# A minibinder against a Mycobacteriales phosphatase domain, one mutation after another

The target is a phosphotyrosine protein phosphatase I domain-containing protein from Mycobacteriales.

Target sequence: MRILFVCTGNICRSPTAERLADAHAISGLHTESAGIHAVVGHPIETTAAAVLESMGADSKNFSARRFVPAMAKDADLILTMTLEQRASVLSQAPMALRKTFTLTEAASLVESGARTVPELSAARPRIRVPAADILDPIGGDAEVFKATANAIAGSLSTLLSGLAI

Starting binder: SKKKYVRKEKKIWEAMVEAAKKDPELPKDFKDYVQDTLEGLEIFDGMEEDEIDEDDLEIFKKWLEKGEEKYPKLLKKVEKKVKHVILAQ

Modelled complex:
Amino acid sequence: MRILFVCTGNICRSPTAERLADAHAISGLHTESAGIHAVVGHPIETTAAAVLESMGADSKNFSARRFVPAMAKDADLILTMTLEQRASVLSQAPMALRKTFTLTEAASLVESGARTVPELSAARPRIRVPAADILDPIGGDAEVFKATANAIAGSLSTLLSGLAI
Amino acid sequence: SKKKYVRKEKKIWEAMVEAAKKDPELPKDFKDYVQDTLEGLEIFDGMEEDEIDEDDLEIFKKWLEKGEEKYPKLLKKVEKKVKHVILAQ
């Protein structure tokens, strides 16, 4: 299964999600990330990288990249940090409709019993899932970065415990 | 209704894809756009009325608007070839 994590810059939220998911060491899981308005070529932001390392995940050998429609076609599941980012992905890649969710949304759908990407898609309009965006930590202090990383980690743990890979 | 809109558009874009396949002079990126449009409509058509999120349909309409801005002449050329389908809807 290929999961593409998407945020705006691809230097804080989506790299954190990519690297935390990779750290779960799940057989058959491949993780990547991209940004709607990526800081192309940039490593993981310094504070986010330190937090990620403190959580036992690797922050090295990362280079930010811009989201393009071909990435959506290649992914089995696309997970954005916000609803606005989900809308931006789908406005560039309408064929990705059935496989694009916010991370928080996908975790809630799995928690409610969905196990496969088609089941996530079918359950999305019928279940009242809180549309909790994962906020951008840029401009905040280290506590904001830690809170953001912990929110991502919590949603990933829920999602990956139930998702059929 | 949302389903009625989707079914009508799907019939038009099915014809658009077929017409675009027959024209070797059309650029690949435009042929991909027409195909991707139909694929999006096929997804909506597979949903029940209450499964179609209105916000998702609005996002799809923005996709169509971007296509009109990017390929106005190419869309017009292909639309002429399928005018009978458009008028029947």

Every structure and outcome here is computed, and none has been measured in an experiment.

## The acidic loop and position 56

With the starting binder as the reference, trial 1 makes D50->Q, replacing a loop aspartate that forms a salt bridge with target R126. Predicted binding is on par with the reference. Q50 only grazes target P125, so that bridge seems dispensable.

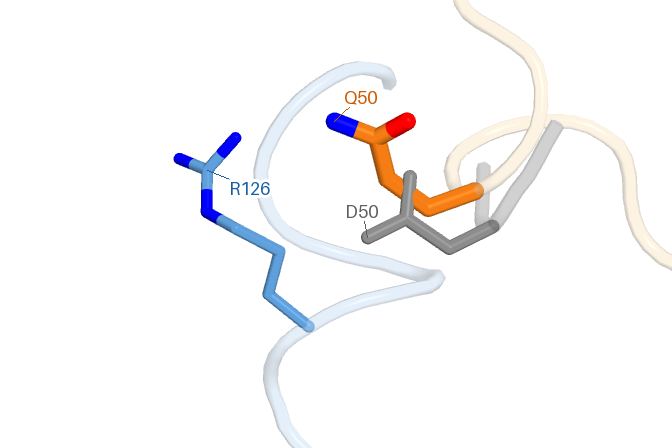
D50->Q beside target R126, with the old side chain gray, the new one orange and target residues blue. Throughout, dashed lines are the polar contacts of just the one model drawn; only those that persist from model to model count as bonds in the text.

Trial 2 is F44->A + D56->E. Both original residues rest against target L97, and D56, in the binder's third helix, also forms salt bridges with target R86 and R124. The predicted consequence is a large loss. E56 keeps those contacts while A44 hardly reaches L97, which suggests that the missing aromatic ring matters.

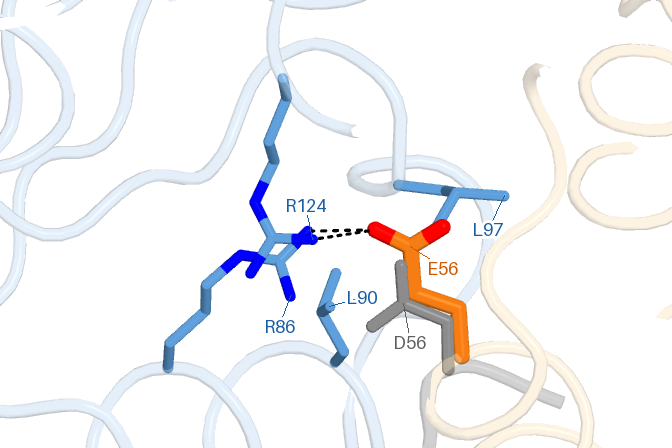
D56->E among target R86, L90, L97 and R124.

Trial 3, D36->L + D56->N, neutralizes both D56 and a second-helix aspartate that pairs with target K73 and touches M95. It shifts predicted binding sharply for the worse. No reliable bound arrangement emerges; lost charge pairing is a plausible cause, at either position.

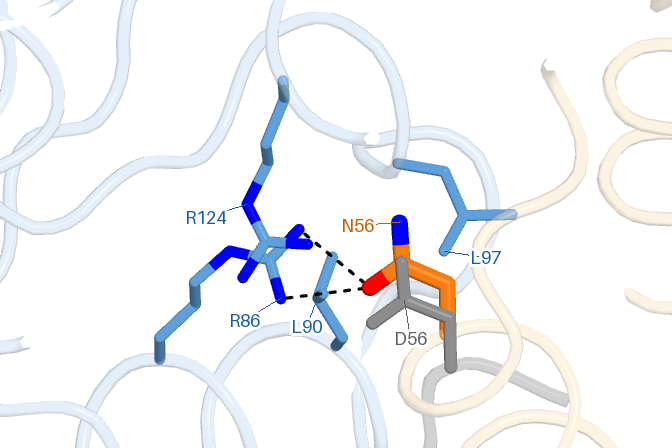
D56->N among target R86, L90, L97 and R124.

Trial 4, E51->R + D56->Y, replaces D56 along with a loop glutamate that pairs with target R126. Predicted affinity decreases steeply. Again the binder cannot be placed with confidence, perhaps because trading acids for an arginine and a bulky ring suits this arginine-rich surface poorly.

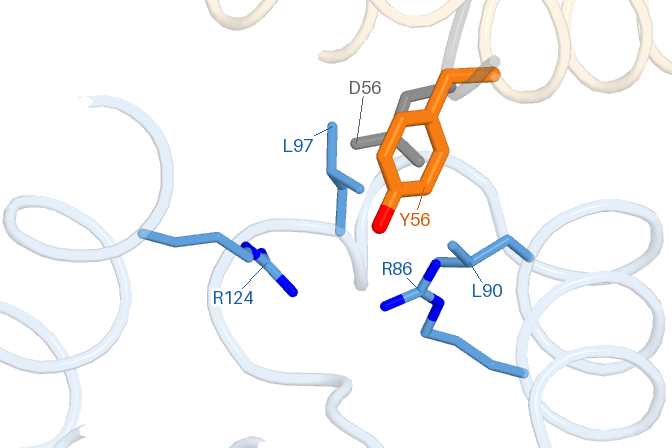
D56->Y among target R86, L90, L97 and R124.

## The helices facing target R98 and S91

Trial 5 makes I43->D in the second helix, where the isoleucine lies against target M95, L97 and R98. This binder is predicted to outperform the reference and takes its place. D43 still touches L97 and R98 and adds a backbone hydrogen bond with R98, while binder D50 loses its bridge to target R126. A negative charge near R98 may be what helps in this setting.

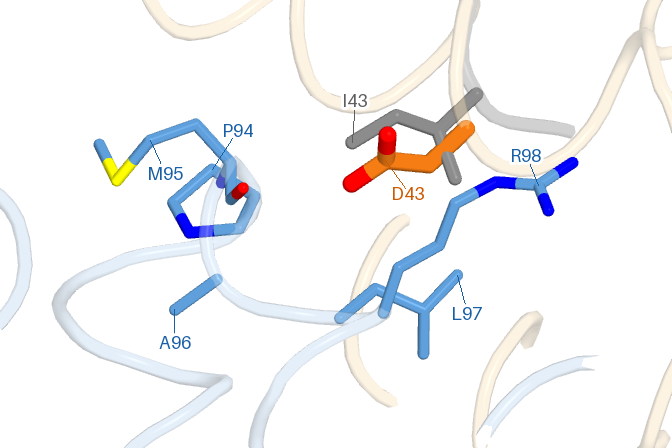
I43->D beside target P94, M95, A96, L97 and R98.

Trial 6 is I59->V + K66->R. In the third helix, I59 sits against target A87, L90 and S91, and K66 now just brushes S91. The pair does little to alter predicted binding and is not kept. V59 reaches the same residues and R66 hydrogen-bonds to the S91 backbone, so these conservative swaps appear to preserve the fit.

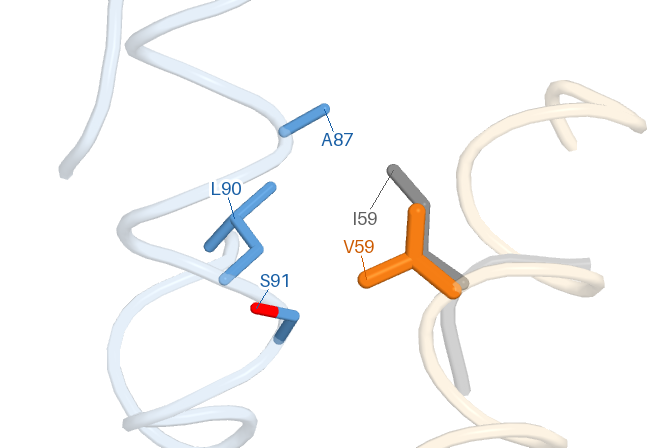
I59->V against target A87, L90 and S91.

Trial 7, G46->D, adds a side chain where the second helix skims target R98. Modelled binding is on par with the reference, which stays. D46 forms a salt bridge with R98, but binder D43 loses its hydrogen bond to that arginine, so the changes may cancel.

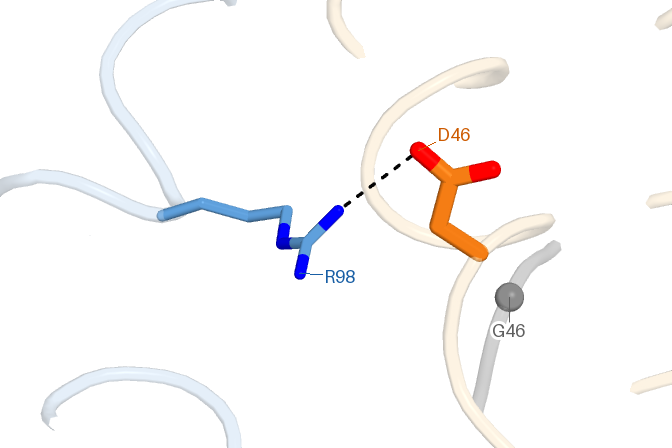
G46->D next to target R98.

Trial 8, D43->Y + D56->W, puts aromatics in place of the aspartate beside target L97 and R98 and the one bridging target R86 and R124. The computed result is a large loss. Y43 hydrogen-bonds to R124, and W56 presses against target R86, L90, L97 and R124. However, the salt bridges at position 56 vanish, as does the one from binder D53 to R124, and added bulk probably cannot replace them.

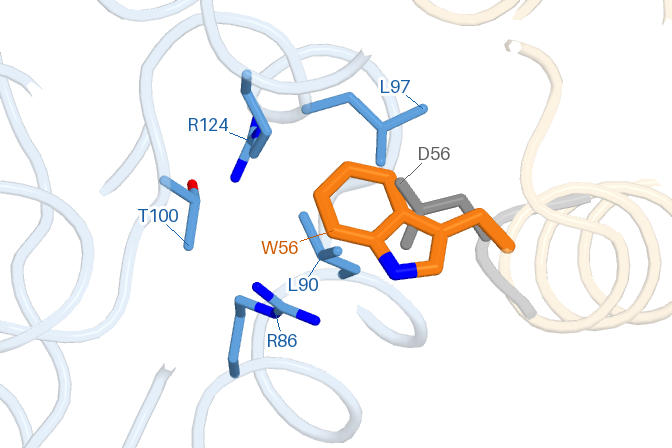
D56->W among target R86, L90, L97, T100 and R124.

Trial 9 is G46->Q + W63->H. G46 lies at the edge of contact with target R98, and W63, in the third helix, leans on target Q92 and P94. The pair shifts predicted binding favorably, and both mutations join the reference. Q46 hydrogen-bonds to R98 as binder D43 gives up its backbone bond there. H63 touches target S91 and P94 and hydrogen-bonds to the S91 backbone, while binder K66 regains a bond to S91. Better polar pairing at either site could explain the gain.

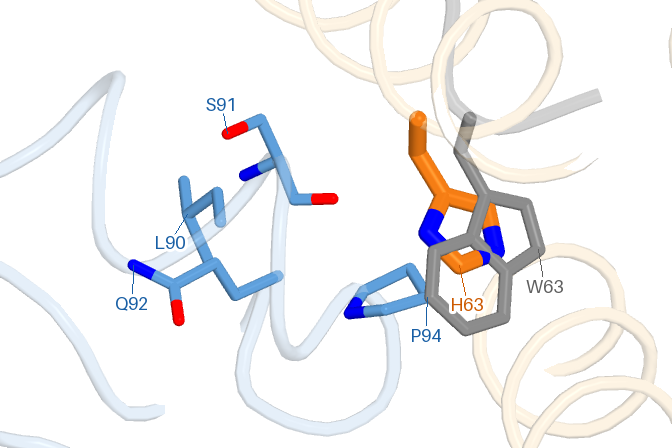
W63->H beside target L90, S91, Q92 and P94.

## Around target L97 and P94

Trial 10, E51->D + D56->E, changes the lengths of two acids. E51 now rests on target P125, while D56 still bridges target R86 and R124. Predicted affinity is maintained, and the reference stands. E56 keeps its bridges and D51 gains one with target R126, though binder D53 loses its own with R124. Position 56 apparently accepts either acid, which points to F44->A as the likelier problem in trial 2.

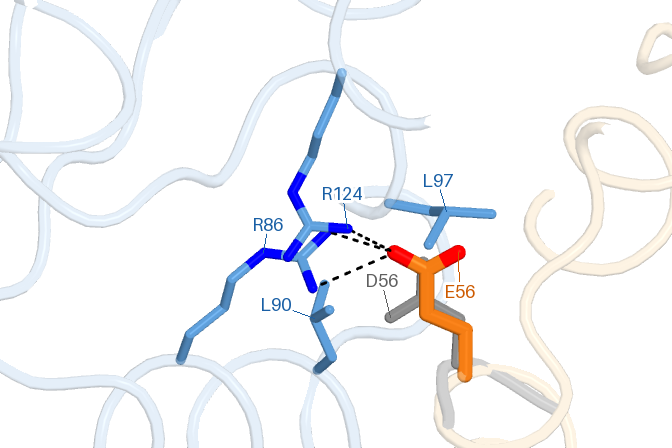
D56->E among target R86, L90, L97 and R124.

Trial 11, H63->Y, replaces the histidine bonded to the backbone of target S91. This binder is predicted to underperform the reference. Y63 touches target S91, Q92 and P94 without making that bond; binder K66 also loses its bond to S91, and binder M47 leaves target L97. The larger ring likely disturbs the polar fit around the serine.

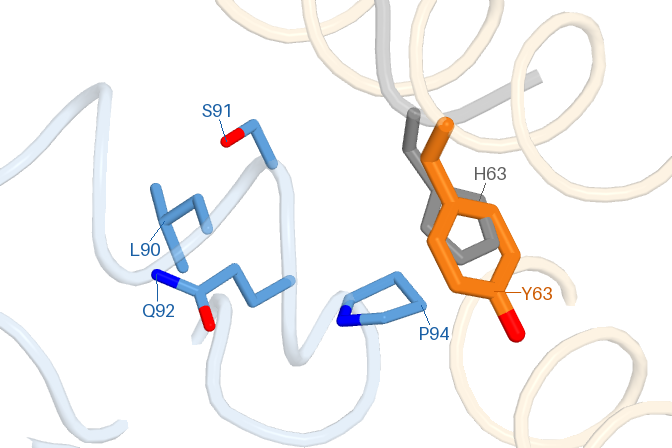
H63->Y beside target L90, S91, Q92 and P94.

Trial 12, F44->I + H63->N, changes that histidine together with the phenylalanine on target L97. The pair greatly reduces predicted binding. N63 preserves the histidine's contacts and I44 still touches L97, but binder D43 and M47 both lose touch with that leucine. A branched side chain may fill the space less well than a ring, although neither mutation is tested alone.

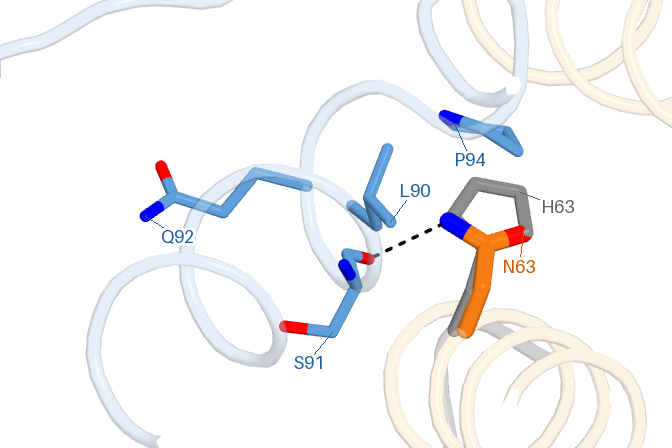
H63->N beside target L90, S91, Q92 and P94.

Trial 13, G40->A, adds a methyl group where the second helix grazes target P94 and M95. Computed binding matches that of the reference, so the glycine stays. A40 settles against P94, but binder F60 loses that contact. Binder D43 also trades its contact with target L97 for a backbone hydrogen bond with R98. The exchange looks roughly even.

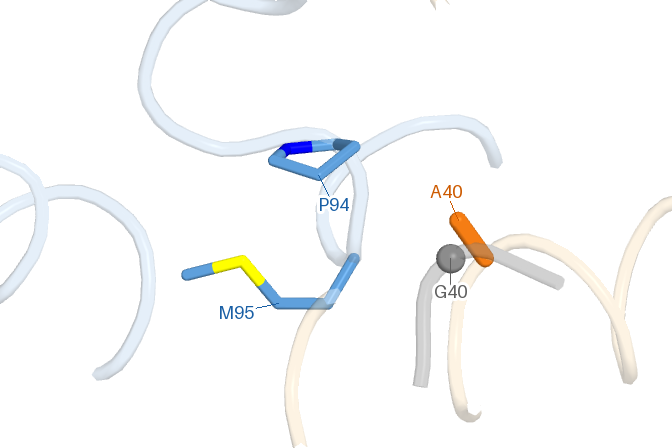
G40->A next to target P94 and M95.

## The rim and the outer surface

Trial 14 is T37->I + E51->W. T37, in the second helix, lightly touches target P94, and E51 rests on target P125. The predicted effect is a large loss. I37 finds no lasting partner, W51 lies against target R128, and the whole binder shifts. New contacts form, including a salt bridge from binder E39 to target R98, but binder D36 loses target K73 and M95. Either mutation could be pulling the binder out of register.

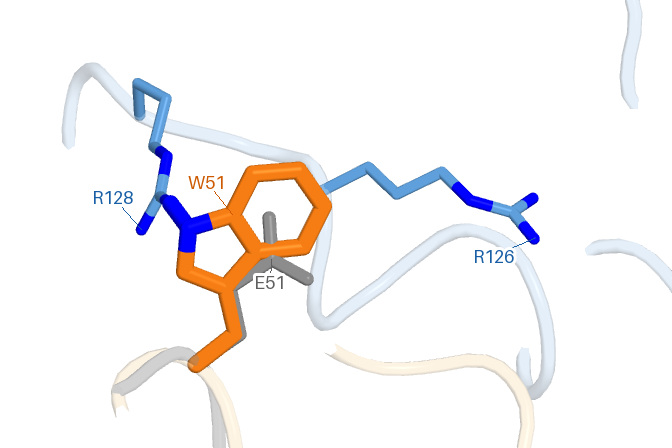
E51->W near target R126 and R128, with the old binder laid onto the new pose.

Trial 15, K28->E, reverses a second-helix charge that has no consistent contact with the target. It leaves predicted binding where it was and is not kept. E28 has no partner either, and probably sits too far away to matter.

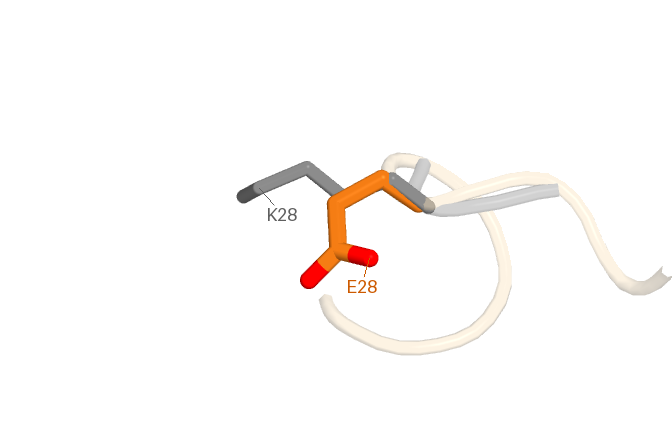
K28->E, with no target residue close enough to draw.

## Along the target from S91 to R98

Trial 16 is M47->L + K66->F. The loop methionine lies against target L97 and R98, and the lysine hydrogen-bonds to target S91. Predicted affinity decreases. L47 scarcely reaches the methionine's partners, and F66 touches S91 without a hydrogen bond. The cost could come from leucine's shorter reach, phenylalanine's bulk, or both.

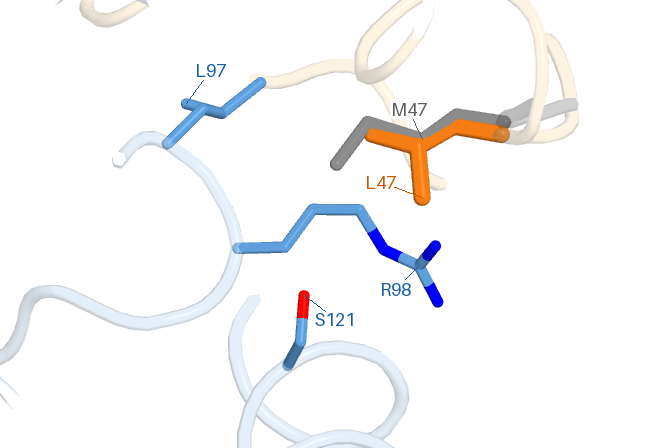
M47->L near target L97, R98 and S121.

Trial 17, G40->A + H63->W, changes the glycine near target P94 and M95 and the histidine bonded to target S91. The binder is expected to underperform the reference. Both new residues touch P94, but binder F60 no longer does, and positions 63 and 66 lose their bonds to S91. Since G40->A alone makes little difference, the tryptophan is the likely cause.

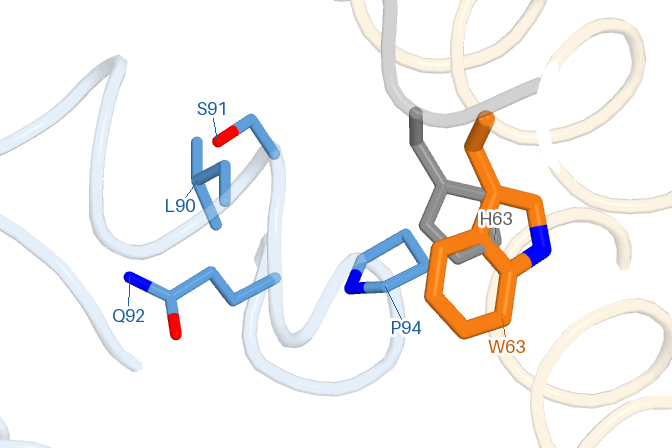
H63->W beside target L90, S91, Q92 and P94.

Trial 18 is D43->I + K66->L. In the reference, D43 touches target L97 and forms a salt bridge with R98, while K66 hydrogen-bonds to target S91. The pair boosts predicted binding and is carried forward. I43 spreads across target M95, L97 and R98, and L66 rests on S91, although binder Q46 loses its bond to R98 and binder E39 and M47 lose contact with M95 and L97. Nonpolar packing may outweigh those losses. Trial 5 favors aspartate at 43, so the gain may come from L66 or from the changed surroundings; this pair cannot separate them.

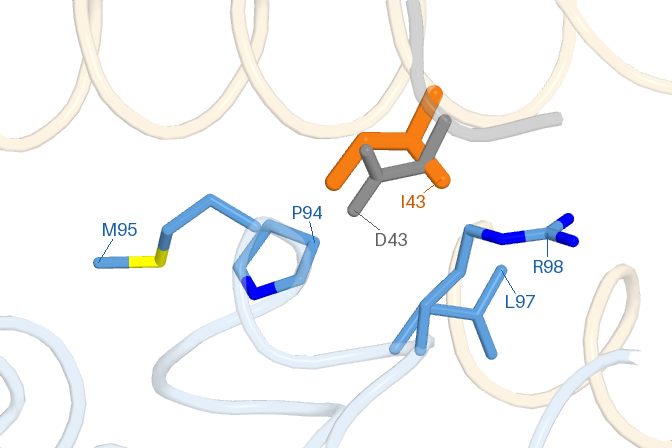
D43->I beside target P94, M95, L97 and R98.

## The whole interface

The trial 18 variant is the best overall. It differs from the start by G46->Q + W63->H + K66->L, with far better predicted binding and a confidently modelled interface.

Final binder: SKKKYVRKEKKIWEAMVEAAKKDPELPKDFKDYVQDTLEGLEIFDQMEEDEIDEDDLEIFKKHLELGEEKYPKLLKKVEKKVKHVILAQ

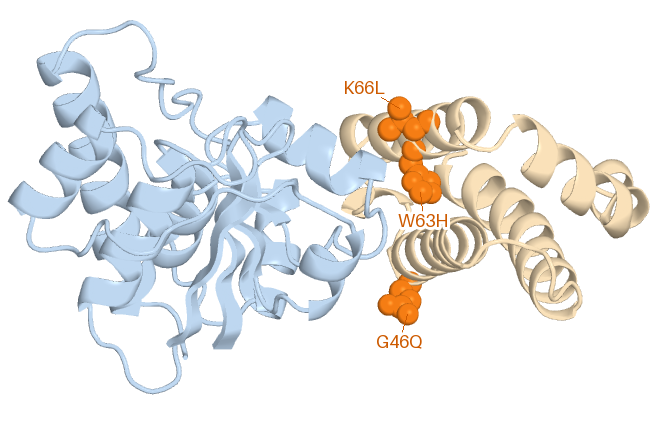
The final complex, with the target pale blue, the binder pale orange and side chains that differ from the start as orange spheres.

The predictions favor a binder that combines acidic anchors with nonpolar packing. Binder position 56 wants an acid facing target R86 and R124, supported by binder D53 near R124 and D36 near target K73. For packing, the best design places I43 and F44 on target L97, I59 on target A87 and L90, and F60 on target P94. Position 43 also accepts aspartate, and 59 appears to accept valine. Beside target S91, histidine is favored at 63, where it can bond to the backbone, and leucine at 66 works in combination with I43.

The predictions argue against removing the charge at 56 or enlarging the ring at 63. They also disfavor replacing F44, and pairing hydrophobic residues at 37 and 51. Apart from position 63, these warnings rest on double mutations, so they call for some caution.